Engineer: The target is a ParB/Sulfiredoxin domain-containing protein from Actinomycetota.

Target sequence: MTADQRFDLASARRAGERDELGAWVAEFLASPGSDNAELGEILSDQDLWWLGPVQVPIDQLHRLAGPPGDPVLVPVKDEDWRDDVEDLEEKVEEGWEPPPVVVTWRDDQMVLEDGNHRVEGMRRAGEREAWAVIGFHDPEHRERFRVPRS

Starting minibinder: NLSEEEKERNLKFLERLEKKLEKAKKYSKDKEKVEKFLKKVEIFKKTPVTKKQIEELYFLIKRYYNFF

Analyst: All structures and binding outcomes here are computed predictions, not measurements.

Engineer: What do the binder mutations p.Phe59Leu and p.Phe68Gly do?

Analyst: Predicted affinity increases, and this mutant becomes the parent sequence. Leu59 still rests against target Ile42. Gly68 gives up the ring's contact with target Asn36 but keeps the backbone hydrogen bonds to Gly115 and Asn116, which need no side chain. Neither mutation can be credited alone.

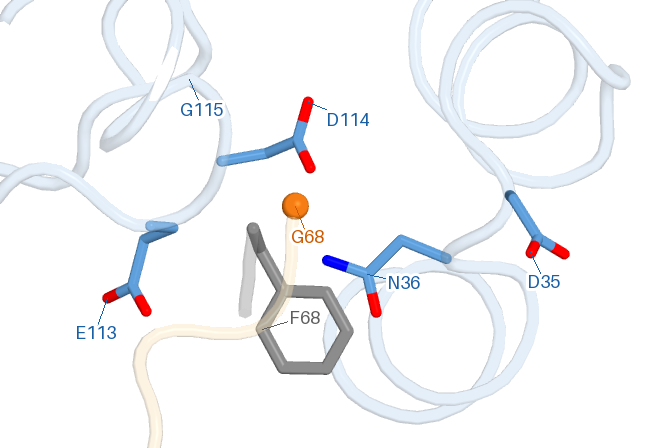
The p.Phe68Gly site, with the old residue gray, the new orange, and target residues including Asn36 and Gly115 blue. Throughout, dashed lines are the polar contacts of just the one model drawn; a bond that most other predictions lack is treated as absent in the text.

Engineer: What about p.Phe13Lys, p.Arg16Lys and p.Lys62Ile?

Analyst: Computed binding goes down sharply, with no reliable placement of the binder. In the parent sequence, Phe13 lies against target Glu38, Arg16 pairs with target Glu38 and Glu41, and Lys62 with target Glu113. Isoleucine cannot form that last salt bridge, which may contribute.

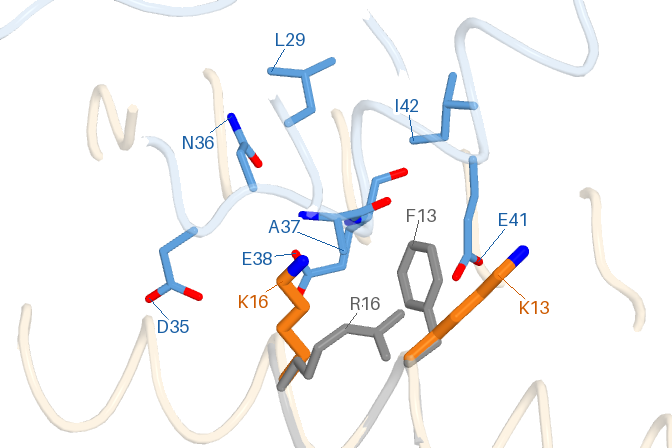
Mutations p.Arg16Lys and p.Phe13Lys, overlaid on the earlier pose beside target Glu38 and Glu41.

Engineer: And p.Tyr64Lys alone?

Analyst: It is a far poorer predicted binder, and its docking is uncertain. Binder Tyr64, in helix 3, lies against target Gly66. A flat ring probably covers that exposed backbone better than a flexible, charged chain.

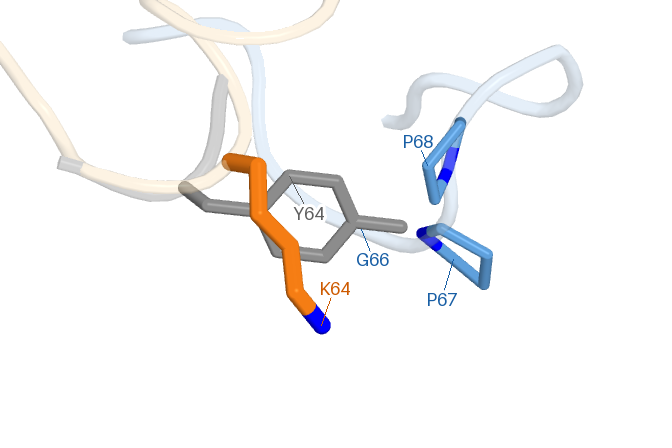
Mutation p.Tyr64Lys beside target Gly66, Pro67 and Pro68.

Engineer: How does p.Lys23Pro fare?

Analyst: Predicted affinity decreases. Binder Lys23 touches target Trp81 and forms a salt bridge with Asp84, whereas proline makes no lasting contact. Lacking an amide hydrogen, it may also disturb helix 1.

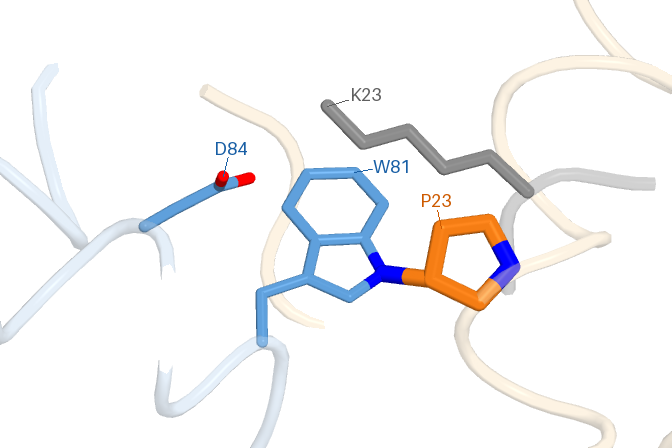
Mutation p.Lys23Pro near target Trp81 and Asp84.

Engineer: Suppose p.Lys20His, p.Arg63Val and p.Asn66His come together?

Analyst: That mutant is far inferior by the score and has no dependable pose. Binder Arg63 normally hydrogen-bonds to the target backbone from Ala65 to Pro67, which valine's side chain cannot do. The histidines also put at risk Lys20's salt bridge to target Glu38 and Asn66's hydrogen bond to the target's own Arg63.

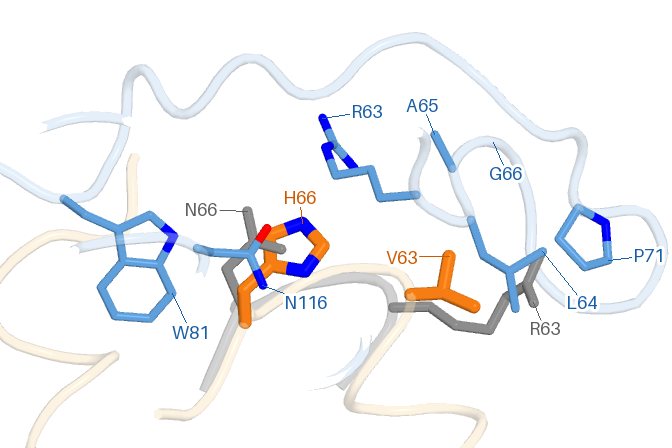
Mutations p.Arg63Val and p.Asn66His with target Arg63, Ala65 and Asn116.

Engineer: What happens with p.Glu55Phe and p.Asn66Ile?

Analyst: Computed binding goes up, and both join the parent sequence. Glu55, in helix 3, sits near the like charge of target Asp45; phenylalanine instead lies across Glu41, Ile42 and Asp45. In the binder's tail, Ile66 loses hydrogen bonds but touches target Arg63, Asp80 and Asn116. Less repulsion and more packing could both help.

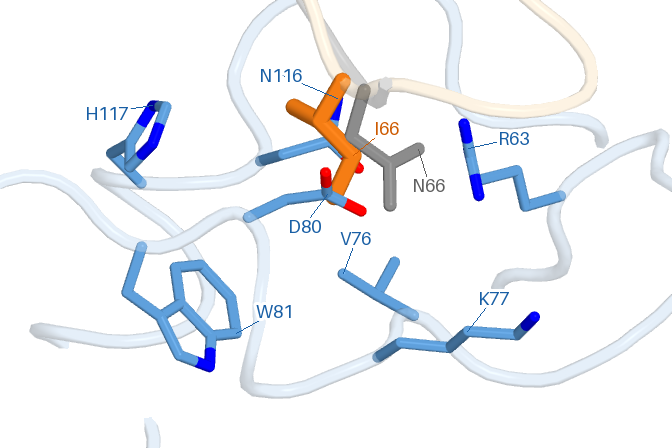
Mutation p.Asn66Ile among target Arg63, Asp80 and Asn116.

Engineer: And p.Tyr64His with p.Tyr65Phe?

Analyst: Predicted affinity is about the same, so the parent sequence stays. His64 only grazes target Gly66, and Phe65 loses a backbone hydrogen bond to target Arg63. New contacts from binder Ile66 to target Asp78 and His117 may compensate.

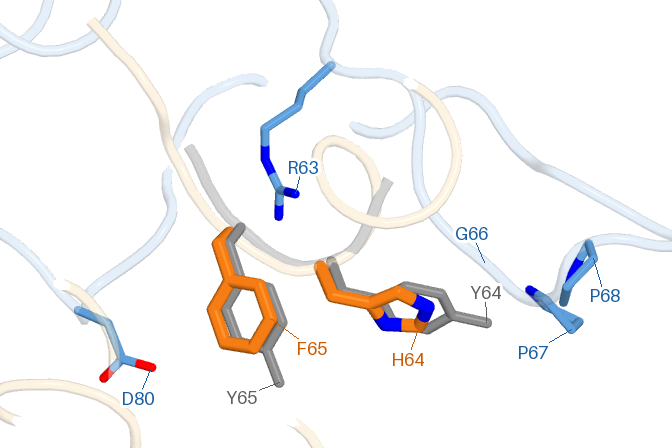
Mutations p.Tyr64His and p.Tyr65Phe near target Arg63 and Gly66.

Engineer: What do p.Arg63Leu and p.Tyr64Gln give?

Analyst: A poorer predicted binder. Leu63 still meets target Leu64 and Ala65 but loses arginine's hydrogen bonds to the backbone, while Gln64 merely brushes target Arg63 and Gly66. Hydrophobic contact alone may be insufficient here.

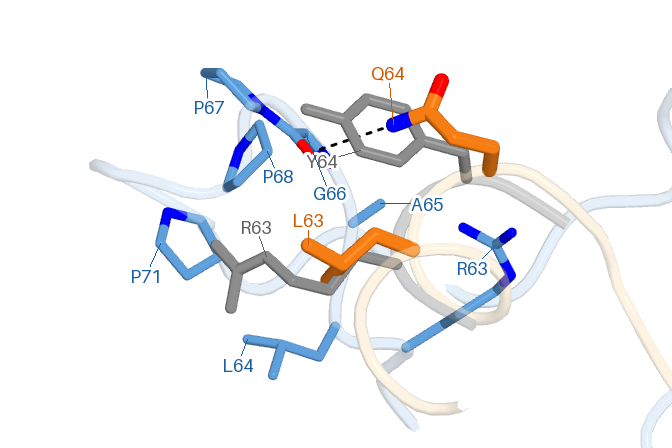
Mutations p.Arg63Leu and p.Tyr64Gln along target Leu64, Ala65 and Gly66.

Engineer: How about p.Arg16Tyr and p.Arg63Tyr?

Analyst: Predicted affinity decreases greatly, and no trustworthy complex emerges. Tyrosine cannot replace binder Arg16's salt bridges to target Glu38 and Glu41, and probably cannot match binder Arg63's hydrogen bonding along the target loop.

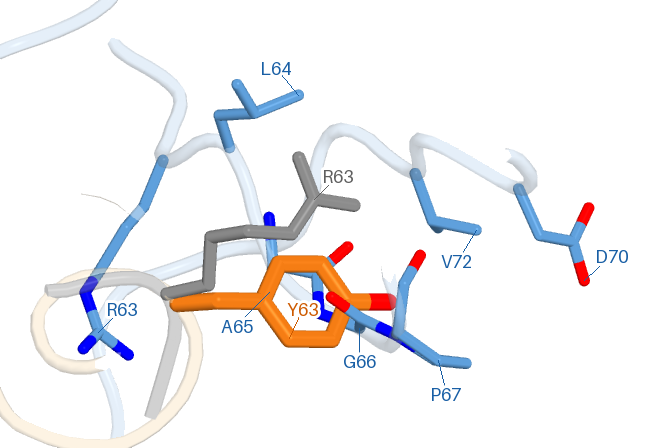
Mutation p.Arg63Tyr, overlaid on the earlier pose by target Ala65, Gly66 and Pro67.

Engineer: And p.Lys20Glu, p.Phe55Met and p.Tyr65Ile?

Analyst: Computed binding goes down steeply, leaving the pose unresolved. Glu20 puts a negative charge where lysine pairs with target Glu38, so repulsion is plausible. The binder also gives up Phe55's ring against target Ile42 and alters Tyr65, whose backbone bonds to target Arg63.

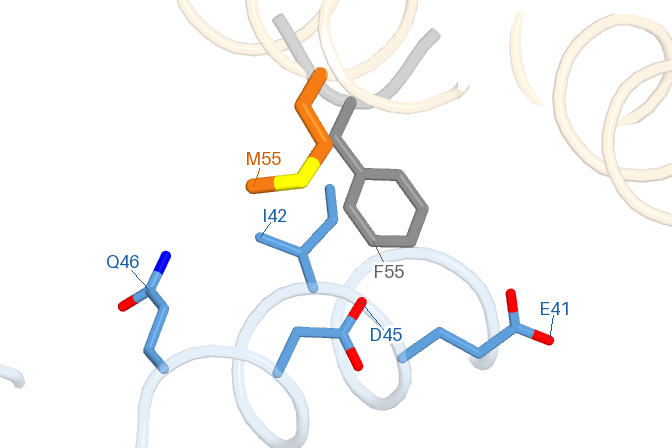
Mutation p.Phe55Met beside target Glu41, Ile42 and Asp45.

Engineer: What follows from p.Phe13Tyr and p.Arg16Asp?

Analyst: The mutant is much inferior by the score. Tyr13 hydrogen-bonds to target Glu41 but leaves Glu38 and Ile42. Asp16 replaces salt bridges with a negative charge near target Asp35 and Glu38, the likelier problem.

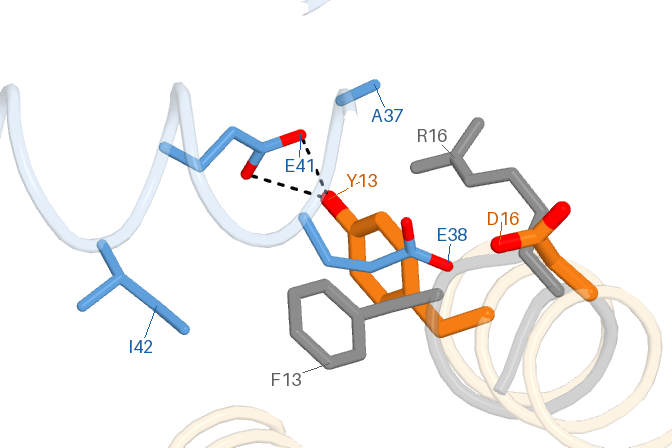
Mutations p.Arg16Asp and p.Phe13Tyr facing target Glu38 and Glu41.

Engineer: And p.Phe13Arg alone?

Analyst: It is a better predicted binder and becomes the parent sequence. Arg13 loses the ring's contact with target Ile42, still leans on Glu38 and adds a salt bridge to Glu41. A long cationic chain seems to suit this acidic helix, although binder Arg16 and Lys20 each give up a salt bridge.

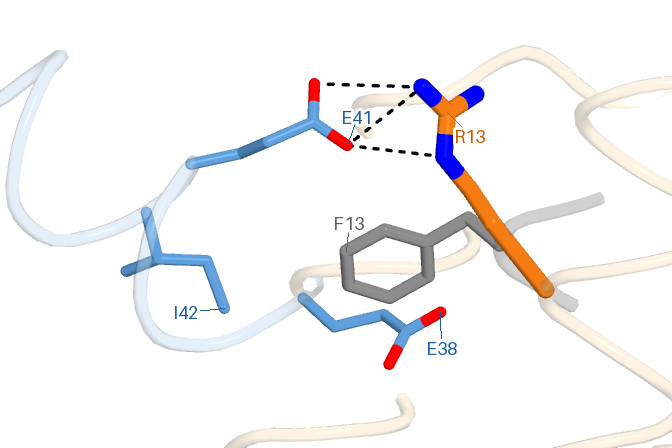
Mutation p.Phe13Arg facing target Glu38, Glu41 and Ile42.

Engineer: What about p.Arg13Phe with p.Tyr64Lys?

Analyst: Predicted affinity decreases sharply. Phe13 touches target Glu38 and Glu41 without a salt bridge, and Lys64 loses hold of target Gly66. Both changes go in directions that the earlier single mutants disfavor.

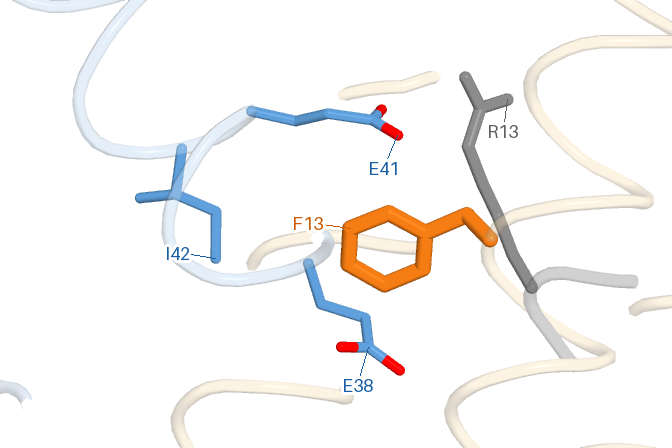
Mutation p.Arg13Phe facing target Glu38, Glu41 and Ile42.

Engineer: How do p.Tyr27Lys, p.Tyr64Asn and p.Tyr65Phe fare?

Analyst: Computed binding goes down. Binder position 27 only shifts from skimming target Asp83 to skimming Asp84. Phe65 gains contact with target Arg63, Asp80 and Trp81, but Asn64 leaves target Gly66, which may outweigh that gain.

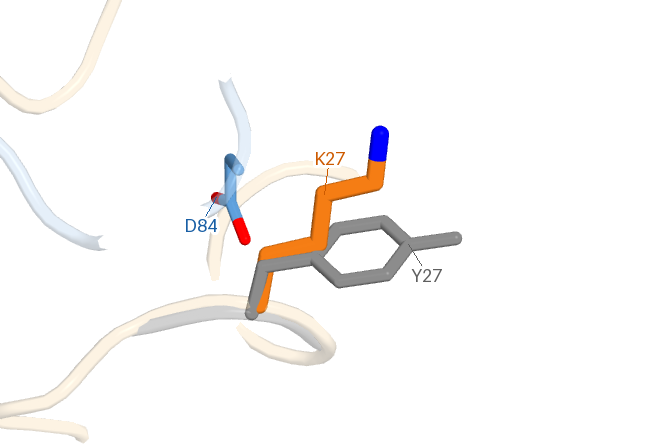
Mutation p.Tyr27Lys near target Asp84, with the old binder overlaid on the new pose.

Engineer: And p.Tyr65Phe by itself?

Analyst: It is essentially level by the score and is not kept. Binder Tyr65 has no stable partner here, and phenylalanine only grazes target Arg63, so the hydroxyl seems dispensable.

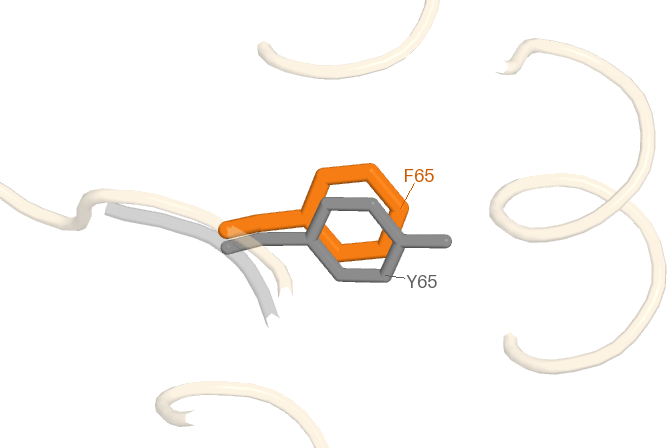
Mutation p.Tyr65Phe, with no target residue near enough to draw.

Engineer: What about p.Thr50Glu, p.Tyr65Phe and p.Phe67Leu?

Analyst: Predicted affinity increases, and all three loop mutations enter the parent sequence. Position 50 has no steady target contact before or after, Phe65 brushes target Arg63, and Leu67 skims target Asn36 as phenylalanine does. Binder Lys20 gains a hydrogen bond to that asparagine, but the contacts do not clearly explain the gain.

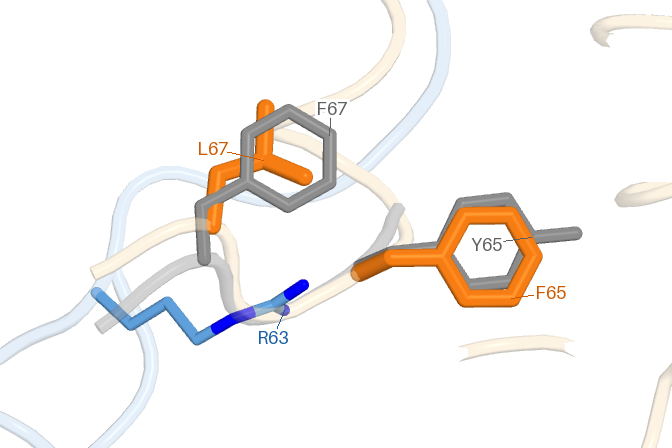
Mutations p.Phe67Leu and p.Tyr65Phe with target Arg63.

Engineer: And p.Arg16Gln with p.Gly68Glu?

Analyst: This is a much poorer predicted binder. Gln16 loses the salt bridge to target Glu38. Glu68 loses the backbone hydrogen bonds to target Gly115 and Asn116, perhaps because its charge sits badly near Asp114.

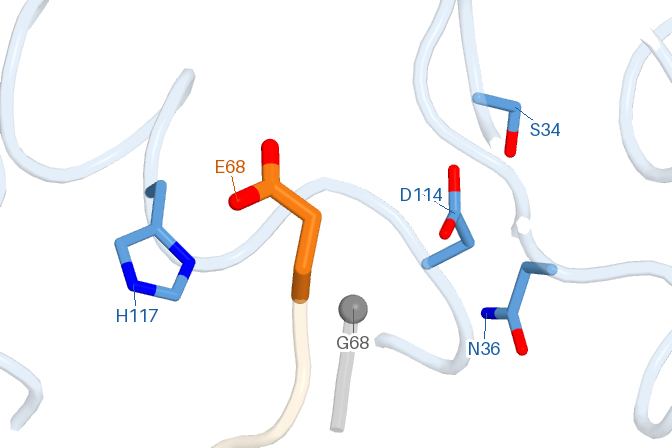
Mutation p.Gly68Glu among target Ser34, Asn36, Asp114 and His117.

Engineer: What do p.Arg16Glu and p.Arg63Lys do?

Analyst: Computed binding goes down a long way. Glu16 trades the salt bridge to target Glu38 for a like charge near Asp35. Lys63 still touches target Ala65 and bonds backbone to backbone with Gly66, but loses arginine's hydrogen bond to Pro67. Either loss could matter.

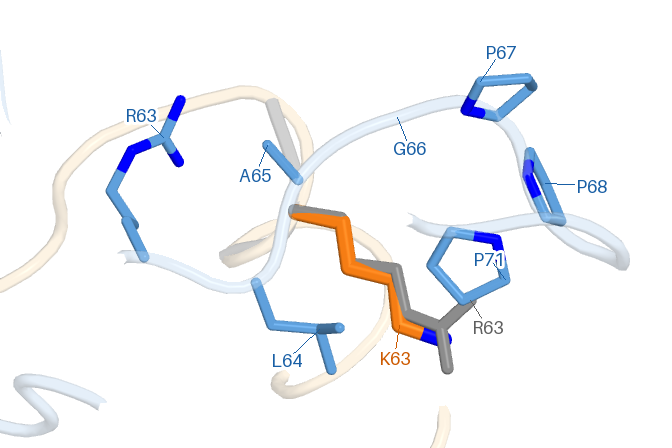
Mutation p.Arg63Lys along target Ala65, Gly66, Pro67 and Pro71.

Engineer: How does p.Ile66Pro fare?

Analyst: Predicted affinity is about unchanged, so isoleucine stays. Both residues nestle against target Trp81 and Asn116, and the binder's tail apparently tolerates proline's rigid backbone.

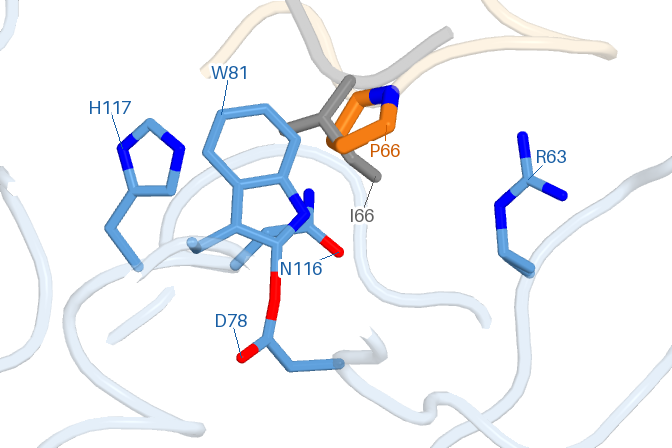
Mutation p.Ile66Pro beside target Trp81 and Asn116.

Engineer: Which design comes out best overall?

Analyst: The current parent sequence, a far better predicted binder than the start, with a confidently modelled interface. It carries p.Phe13Arg, p.Thr50Glu, p.Glu55Phe, p.Phe59Leu, p.Tyr65Phe, p.Asn66Ile, p.Phe67Leu and p.Phe68Gly.

Its sequence: NLSEEEKERNLKRLERLEKKLEKAKKYSKDKEKVEKFLKKVEIFKKTPVEKKQIFELYLLIKRYFILG

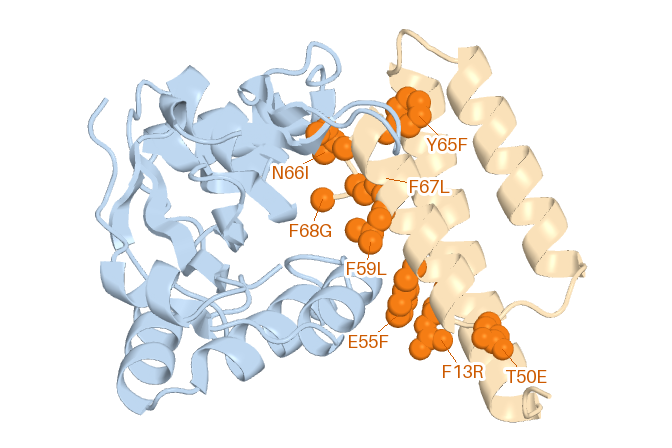
The final complex, target pale blue and binder pale orange, with side chains that differ from the start as orange spheres.

Engineer: What does this target want from a binder?

Analyst: The predictions favor positive side chains on helix 1, with Arg13, Arg16 and Lys20 facing target Asp35, Glu38 and Glu41, and Lys23 reaching target Asp84. On helix 3, they favor aromatic or hydrophobic residues at 55, 58 and 59 around target Ile42. Binder Lys62 pairs with target Glu113, and binder Arg63 hydrogen-bonds to the target's loop backbone. In the tail, the preferred designs have a nonpolar residue at 66 and glycine at 68, whose backbone meets target Gly115 and Asn116.

They disfavor proline at binder position 23, lysine at 64, where a ring seems preferable, and acidic residues at 16, 20 or 68. Every mutant replacing binder Arg16 or Arg63 is also a poorer predicted binder. The evidence on those acids and arginines comes from combined mutations, so each one's share remains an inference.